User: The target is a VapC toxin family PIN domain ribonuclease: MIVLDASALVEAITDLGDRGQQVREVMMGDGDWAMPAHGPTEVANALRGLRLARLTTDAEFHGQLALLQRMELVLFPVSPLLGRVADLAMNAAAYDAAYLALGEVLEARVLTIDRKLATVPGAHADVHVVPVG

The starting binder is a nanobody: EVQLVESGGGLVQPGGSLRLSCAASGFTLLEYYMYWVRQAPGKGLEWVSYIQPFSDKTKYPDSVKGRFTISRDNAKNTLYLQMNSLRPEDTAVYYCAKFDLTKGGDMLDYRGQGTLVTVSS

Structure prediction before any mutation:
């Protein structure tokens, strides 16, 4: 099981940052995908942002949302994670801290393209940062 | 039932060209990352091209960039690989593969039987 950070999943879906193939390779190696319950909403908002910036077409945007909707993600309630989110509050935004907290609880890697997630003081999650390709 | 049937392989001299086809049934090609992958004798699977869902955007590794071209015909639900300037190191069994981003497990579970490409004098 791996915890998918929203940035990694957006990259796997859109391939706009030239790291999508590498993210998909890691996902192929471990097919059990977990996110905090807010994760799909965060991804959808990022896809909307790309469409508004004209980095994707209407067909791409609607297709990417349909793809996200069909994904077999294991979603976890955020409320049980809020204790760890609070412990990390001085060092990470709540959205990011929820992924780290979930990685700790599940004893699972957190897959991200954001290097800063790997350097959060007080976090115990195993963070896999996809390298620039 | 999902099926992928590769064709168009064969024996060709170095510098030659081949066009591979992959007829898909049971799903819509446009909705998935579609790949061409190859397996040379005694080696693992290597991706050689892919095309993005809902898009004409394509990617190639440096080993084939400029020589290979992936394309998709949505009306025929068929994937193509145009291979030009073939080299002996391109000798492999070529598969088309569906990357199912919607499912966990082995994401390249859906590939055909493959088609053999041999590049030899």
């Amino acid at each position: 099981m791996i915890v998918l950070d929203a940035s990694a999943l957006v990259e796997a879906i859109t391939d706009l940052g030239d790291r999508g193939q590498q993210v998909r390779e890691v996902m192929m190696g471990d097919g059990d995908w977990a996110m905090p319950a807010h994760g799909p909403t965060e991804v959808a908002n990022a896809l909307r942002g790309l469409r508004l910036a004209r980095l994707t077409t209407d067909a791409e945007f609607h297709g990417q949302l349909a793809l996200l909707q069909r994904m077999e993600l294991v979603l976890f309630p955020v409320s049980p994670l809020l204790g760890r989110v609070a412990d990390l509050a001085m060092n990470a935004a709540a959205y990011d801290a929820a992924y780290l907290a979930l990685g700790e609880v599940l004893e699972a890697r957190v897959l991200t393209i954001d290097r800063k997630l790997a350097t959060v003081p007080g976090a115990h999650a195993d963070v896999h940062v996809v390298p620039v390709g | 039932e999902v099926q992928l049937v590769e064709s168009g392989g064969g024996l060709v001299q170095p510098g030659g060209s081949l066009r591979l086809s992959c007829a898909a049934s049971g799903f819509t090609l446009l909705e998935y990352y579609m790949y061409w992958v190859r397996q040379a004798p005694g080696k693992g699977l290597e991706w050689v091209s892919y095309i993005q869902p809902f898009s004409d955007k394509t990617k190639y590794p440096d080993s084939v960039k400029g020589r290979f071209t992936i394309s998709r015909d949505n009306a025929k639900n068929t994937l193509y690989l145009q291979m030009n300037s073939l080299r002996p190191e391109d000798t492999a069994v070529y598969y088309c593969a569906k990357f199912d981003l919607t499912k966990g497990g082995d994401m390249l579970d859906y590939r055909g039987q493959g088609t053999l490409v041999t590049v030899s004098s």

Where do they meet?

Expert: The site is largely helical, including target I13, Q21, R24, M28, E60 and L67, with loop residues such as D15 and E72 alongside. All three of the nanobody's binding loops, the CDRs, take part. Numbering is sequential along each chain, not by an antibody scheme. All structures and effects on binding here are computed predictions, not laboratory measurements.

User: Binder T102, in CDR3, rests against target L67 and R70, and its backbone hydrogen-bonds to that of E72. What does T102W do?

Expert: It ranks worse than the start, which remains the current lead. The binder gets no reliable placement, so there are no new contacts to read. The indole ring may be too bulky here.

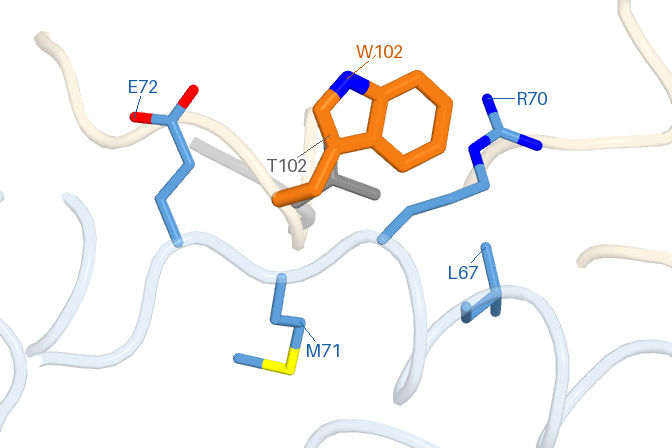
T102W beside target L67, R70, M71 and E72, with the old side chain gray, the new one orange and target residues blue. These views use one predicted model apiece and draw its polar contacts as dashes; only those that persist from model to model count as bonds in the text.

User: And T102F, replacing the same threonine against target L67 and R70?

Expert: The calculation disfavors this swap too, and again leaves the pose uncertain. Phenylalanine is smaller than tryptophan, but its rigid ring probably still needs too much room.

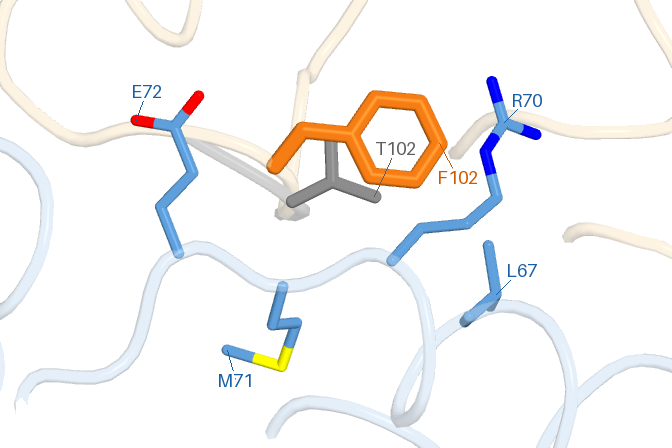
T102F with target L67, R70, M71 and E72.

User: Binder G104, also in CDR3, only grazes target G31, W33 and E72. How does G104S fare?

Expert: It ranks about the same, so the start stays. Serine lies against target G31 and W33 and hydrogen-bonds to the G31 backbone, while binder K59 gains a hydrogen bond to the backbone of target D15. These bonds may merely repay the cost of taking polar groups out of water.

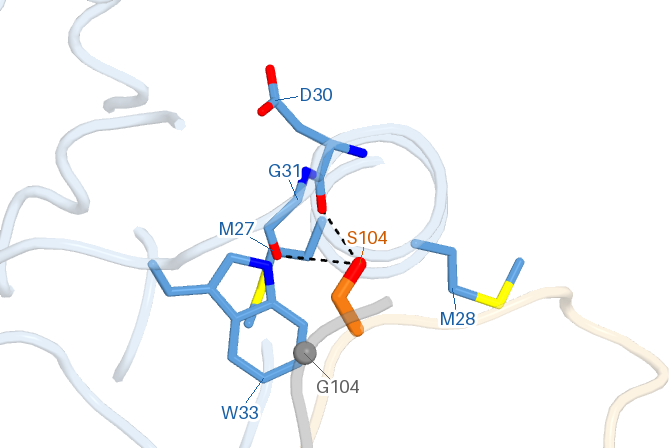
G104S near target M27, M28, D30, G31 and W33.

User: The next step is F99V, where the binder's CDR3 phenylalanine leans on target R24. What happens?

Expert: It ranks better and becomes the current lead. Valine touches target M28, while binder M107 gains contact with target R24, and binder T102 with target M71. The smaller side chain may let CDR3 settle more closely against these nonpolar methionines.

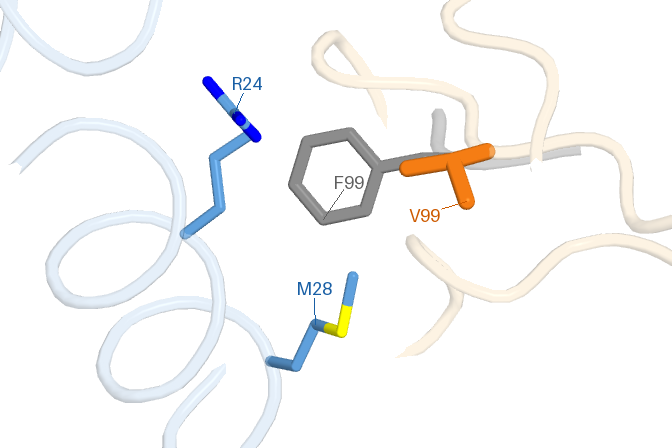
F99V with target R24 and M28.

User: In CDR2, binder F54 lies over target G63. What about F54Q?

Expert: It ranks far worse than the current lead, with no dependable pose. Glycine leaves an open patch on a helix that a flat ring can cover, and flexible, polar glutamine is probably a poor substitute.

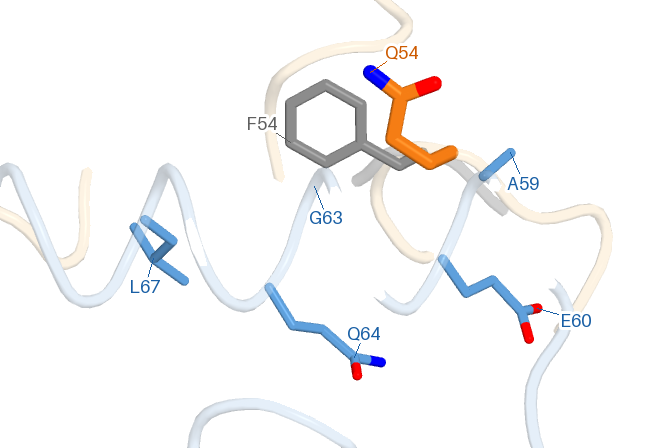
F54Q near target E60, G63, Q64 and L67.

User: Binder Y50, in CDR2, hydrogen-bonds to target D15 and R24 and sits against D15 and Q21. How does Y50R compare?

Expert: The swap is expected to reduce affinity sharply, and the predicted arrangement is unreliable. Arginine could in principle pair with target D15, but it would bring positive charge near R24 and give up the aromatic ring.

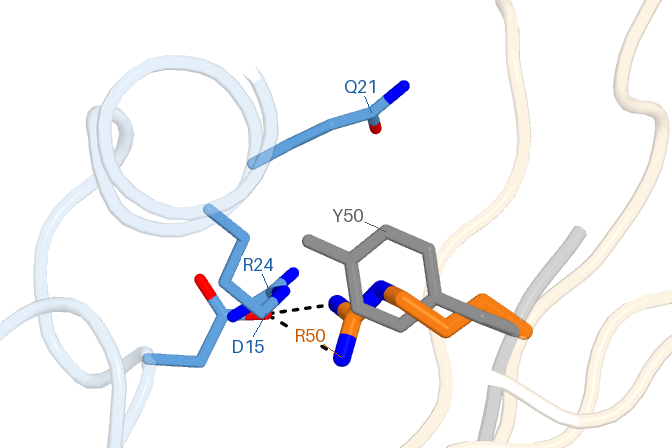
Y50R with target D15, Q21 and R24.

User: Binder D106, in CDR3, has no consistent contact with the target. What comes of D106S?

Expert: It ranks far better, joining F99V in the current lead. Serine has no consistent contact either, so the contacts do not explain the gain. Removing a negative charge might ease the approach to an acidic target surface, or change the loop's preferred shape.

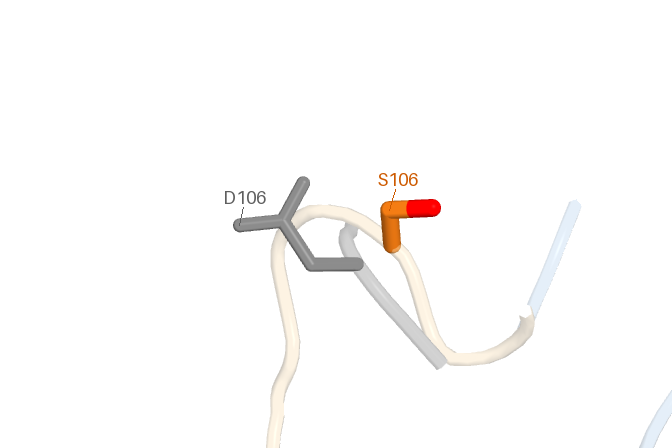
D106S, with no target residue close enough to be drawn.

User: Binder G104 still just brushes target G31, W33 and E72. What does G104P give?

Expert: The calculation favors it, and it is carried forward with F99V and D106S. Proline sits firmly against those same residues, and binder Y50 adds packing against target R24. Unlike serine, proline offers a nonpolar ring and restricts the backbone, which may hold CDR3 in a suitable shape.

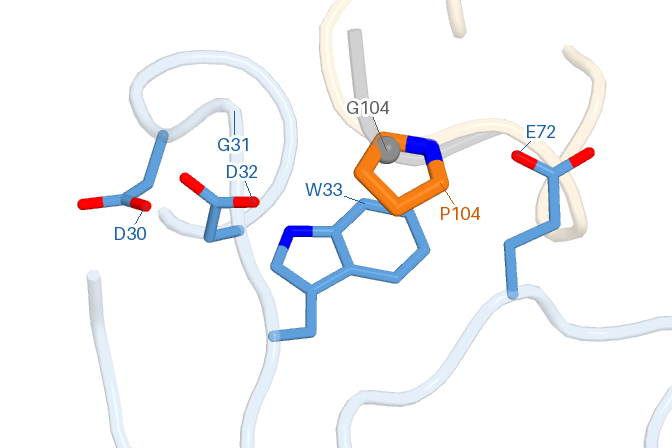
G104P among target D30, G31, D32, W33 and E72.

User: Binder Y50 now contacts target D15, Q21 and R24, keeping its hydrogen bonds. What about Y50E?

Expert: This step ranks worse, so tyrosine stays. Glutamate forms a salt bridge with target R24 but puts like charge close to D15. Although binder P104 picks up target D32, binder Y35 loses target Q21, and binder K59 loses its bond to the D15 backbone. Repulsion and the disturbed network likely outweigh the salt bridge.

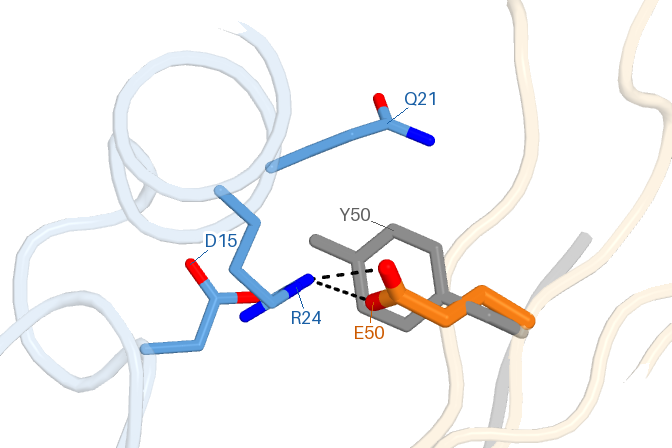
Y50E with target D15, Q21 and R24.

User: In the current lead, CDR3 residue L101 nestles against target I13, R24 and L67. How does L101V do?

Expert: It is expected to reduce affinity and is not kept. Valine retains only target R24, though binder T102 picks up target L67. The shorter side chain seems unable to reach across the hydrophobic patch.

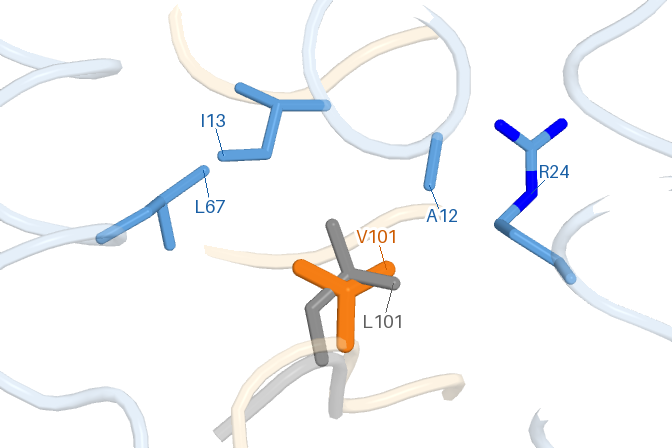
L101V near target A12, I13, R24 and L67.

User: Binder Y33, in CDR1, hydrogen-bonds to the backbone of target I13 and to R24, and also lies against R24. What happens with Y33S?

Expert: It is strongly disfavored by the calculation, and no trustworthy pose emerges. Serine keeps a hydroxyl, but without the ring it probably can neither reach those partners nor cover the arginine.

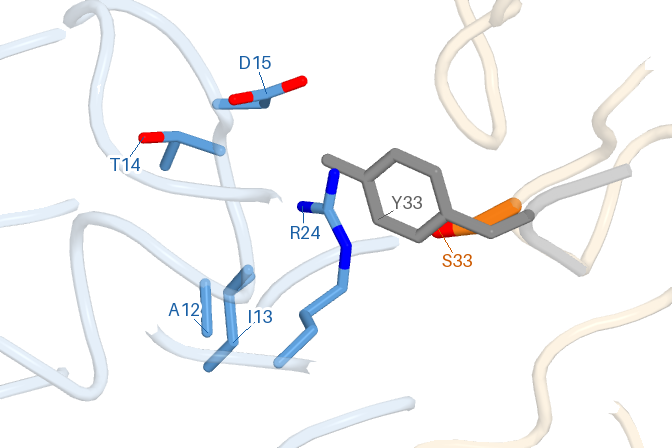
Y33S with target I13, T14, D15 and R24.

User: Binder T102 now touches target R70 and M71, with its backbone bond to E72 intact. What does T102N do?

Expert: It ranks far worse. The backbone bond survives, but the packing at this position disappears. Binder V99, L101 and P104 also lose target M28, I13 and E72, respectively. New contacts from binder Y33, K103 and P104 to target D15, E72 and D32 apparently do not compensate. A polar amide in place of threonine's compact branch may unseat the loop.

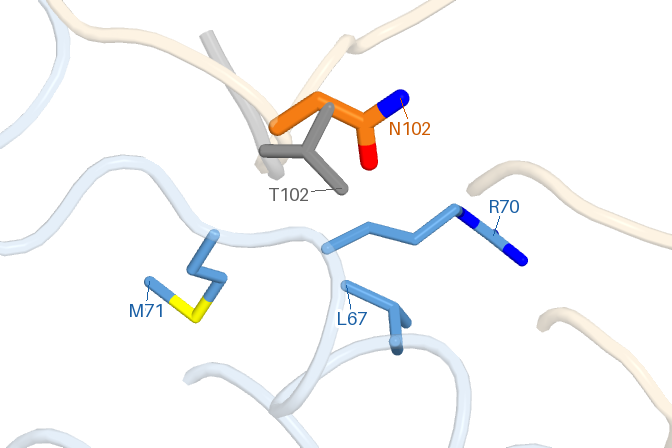
T102N beside target L67, R70 and M71.

User: How about L101M, replacing the binder leucine that meets target I13, R24 and L67?

Expert: The calculation disfavors it. Methionine keeps those contacts and adds target A12, so lost contacts are not the explanation. Leucine's branched shape may fit better, and a more flexible chain may cost more to hold still.

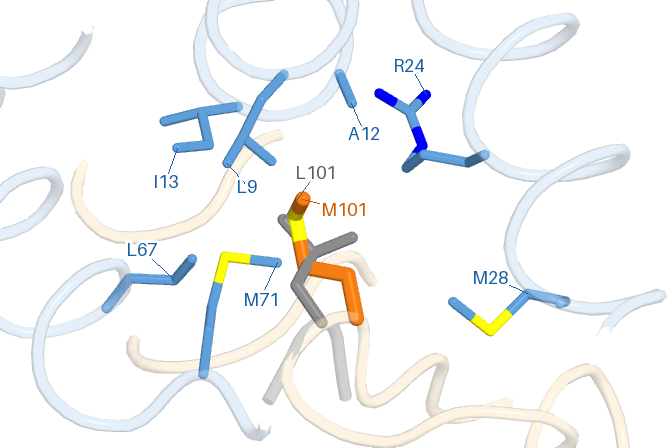
L101M among target A12, I13, R24, L67 and their neighbors.

User: And T102S, at the binder threonine against target R70 and M71?

Expert: It ranks worse, leaving the current lead unchanged. Serine keeps target R70 and the backbone bond to E72 but loses M71, and binder P104 slips off target E72. This suggests that threonine's methyl group supplies useful packing.

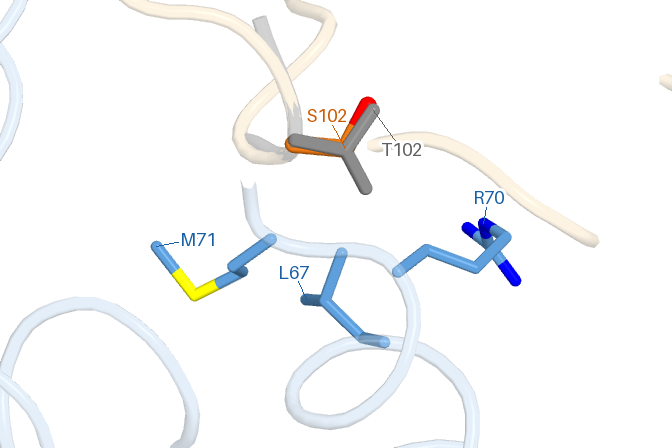
T102S beside target L67, R70 and M71.

User: What does Y50K do, where the binder's tyrosine bridges target D15 and R24?

Expert: A large reduction in affinity is expected, and the binder cannot be placed with confidence. As with arginine, a positive charge probably suits target D15 but conflicts with R24, whereas tyrosine's neutral hydroxyl can donate a hydrogen bond to one and accept from the other.

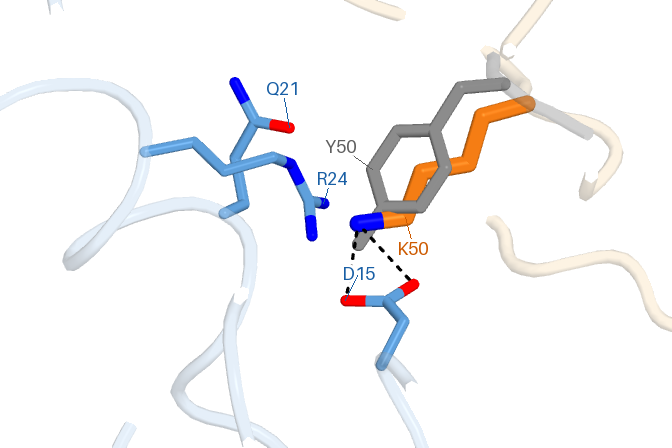
Y50K with target D15, Q21 and R24.

User: Which design ranks best overall?

Expert: F99V/G104P/D106S, which ranks far better than the start and has a confidently predicted interface: EVQLVESGGGLVQPGGSLRLSCAASGFTLLEYYMYWVRQAPGKGLEWVSYIQPFSDKTKYPDSVKGRFTISRDNAKNTLYLQMNSLRPEDTAVYYCAKVDLTKPGSMLDYRGQGTLVTVSS

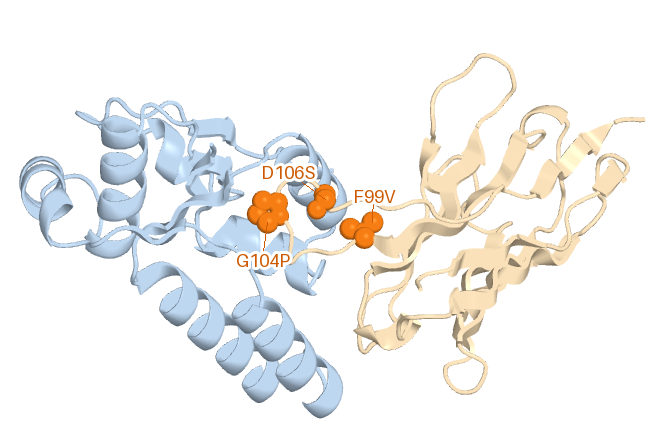
The whole final complex, with the target pale blue, the binder pale orange and the F99V/G104P/D106S side chains as orange spheres.

User: What does this target want from a binder?

Expert: Around target I13, D15 and R24, the predictions favor tyrosines at binder positions 33 and 50, combining ring packing with hydrogen bonds. They also favor binder F54 over target G63 and L67. Binder Y35 and W47 meet target Q21, and binder K57 and K59 form salt bridges with target E60 and with D15 and D18, respectively, though no swap tests these positions.

In CDR3, the predictions favor a close fit: valine at 99 against target M28, leucine at 101 reaching target I13 and L67, threonine at 102 against target R70 and M71, and proline at 104 beside target W33. Binder M107, also untested, covers target M27 and M28. Serine is strongly preferred to aspartate at 106, despite lacking steady contact.

The changes to avoid, by these predictions, are either charge at binder position 50, small or polar replacements for the rings at 33 and 54, a shorter or more flexible chain at 101, and aromatic bulk or loss of the methyl branch at 102.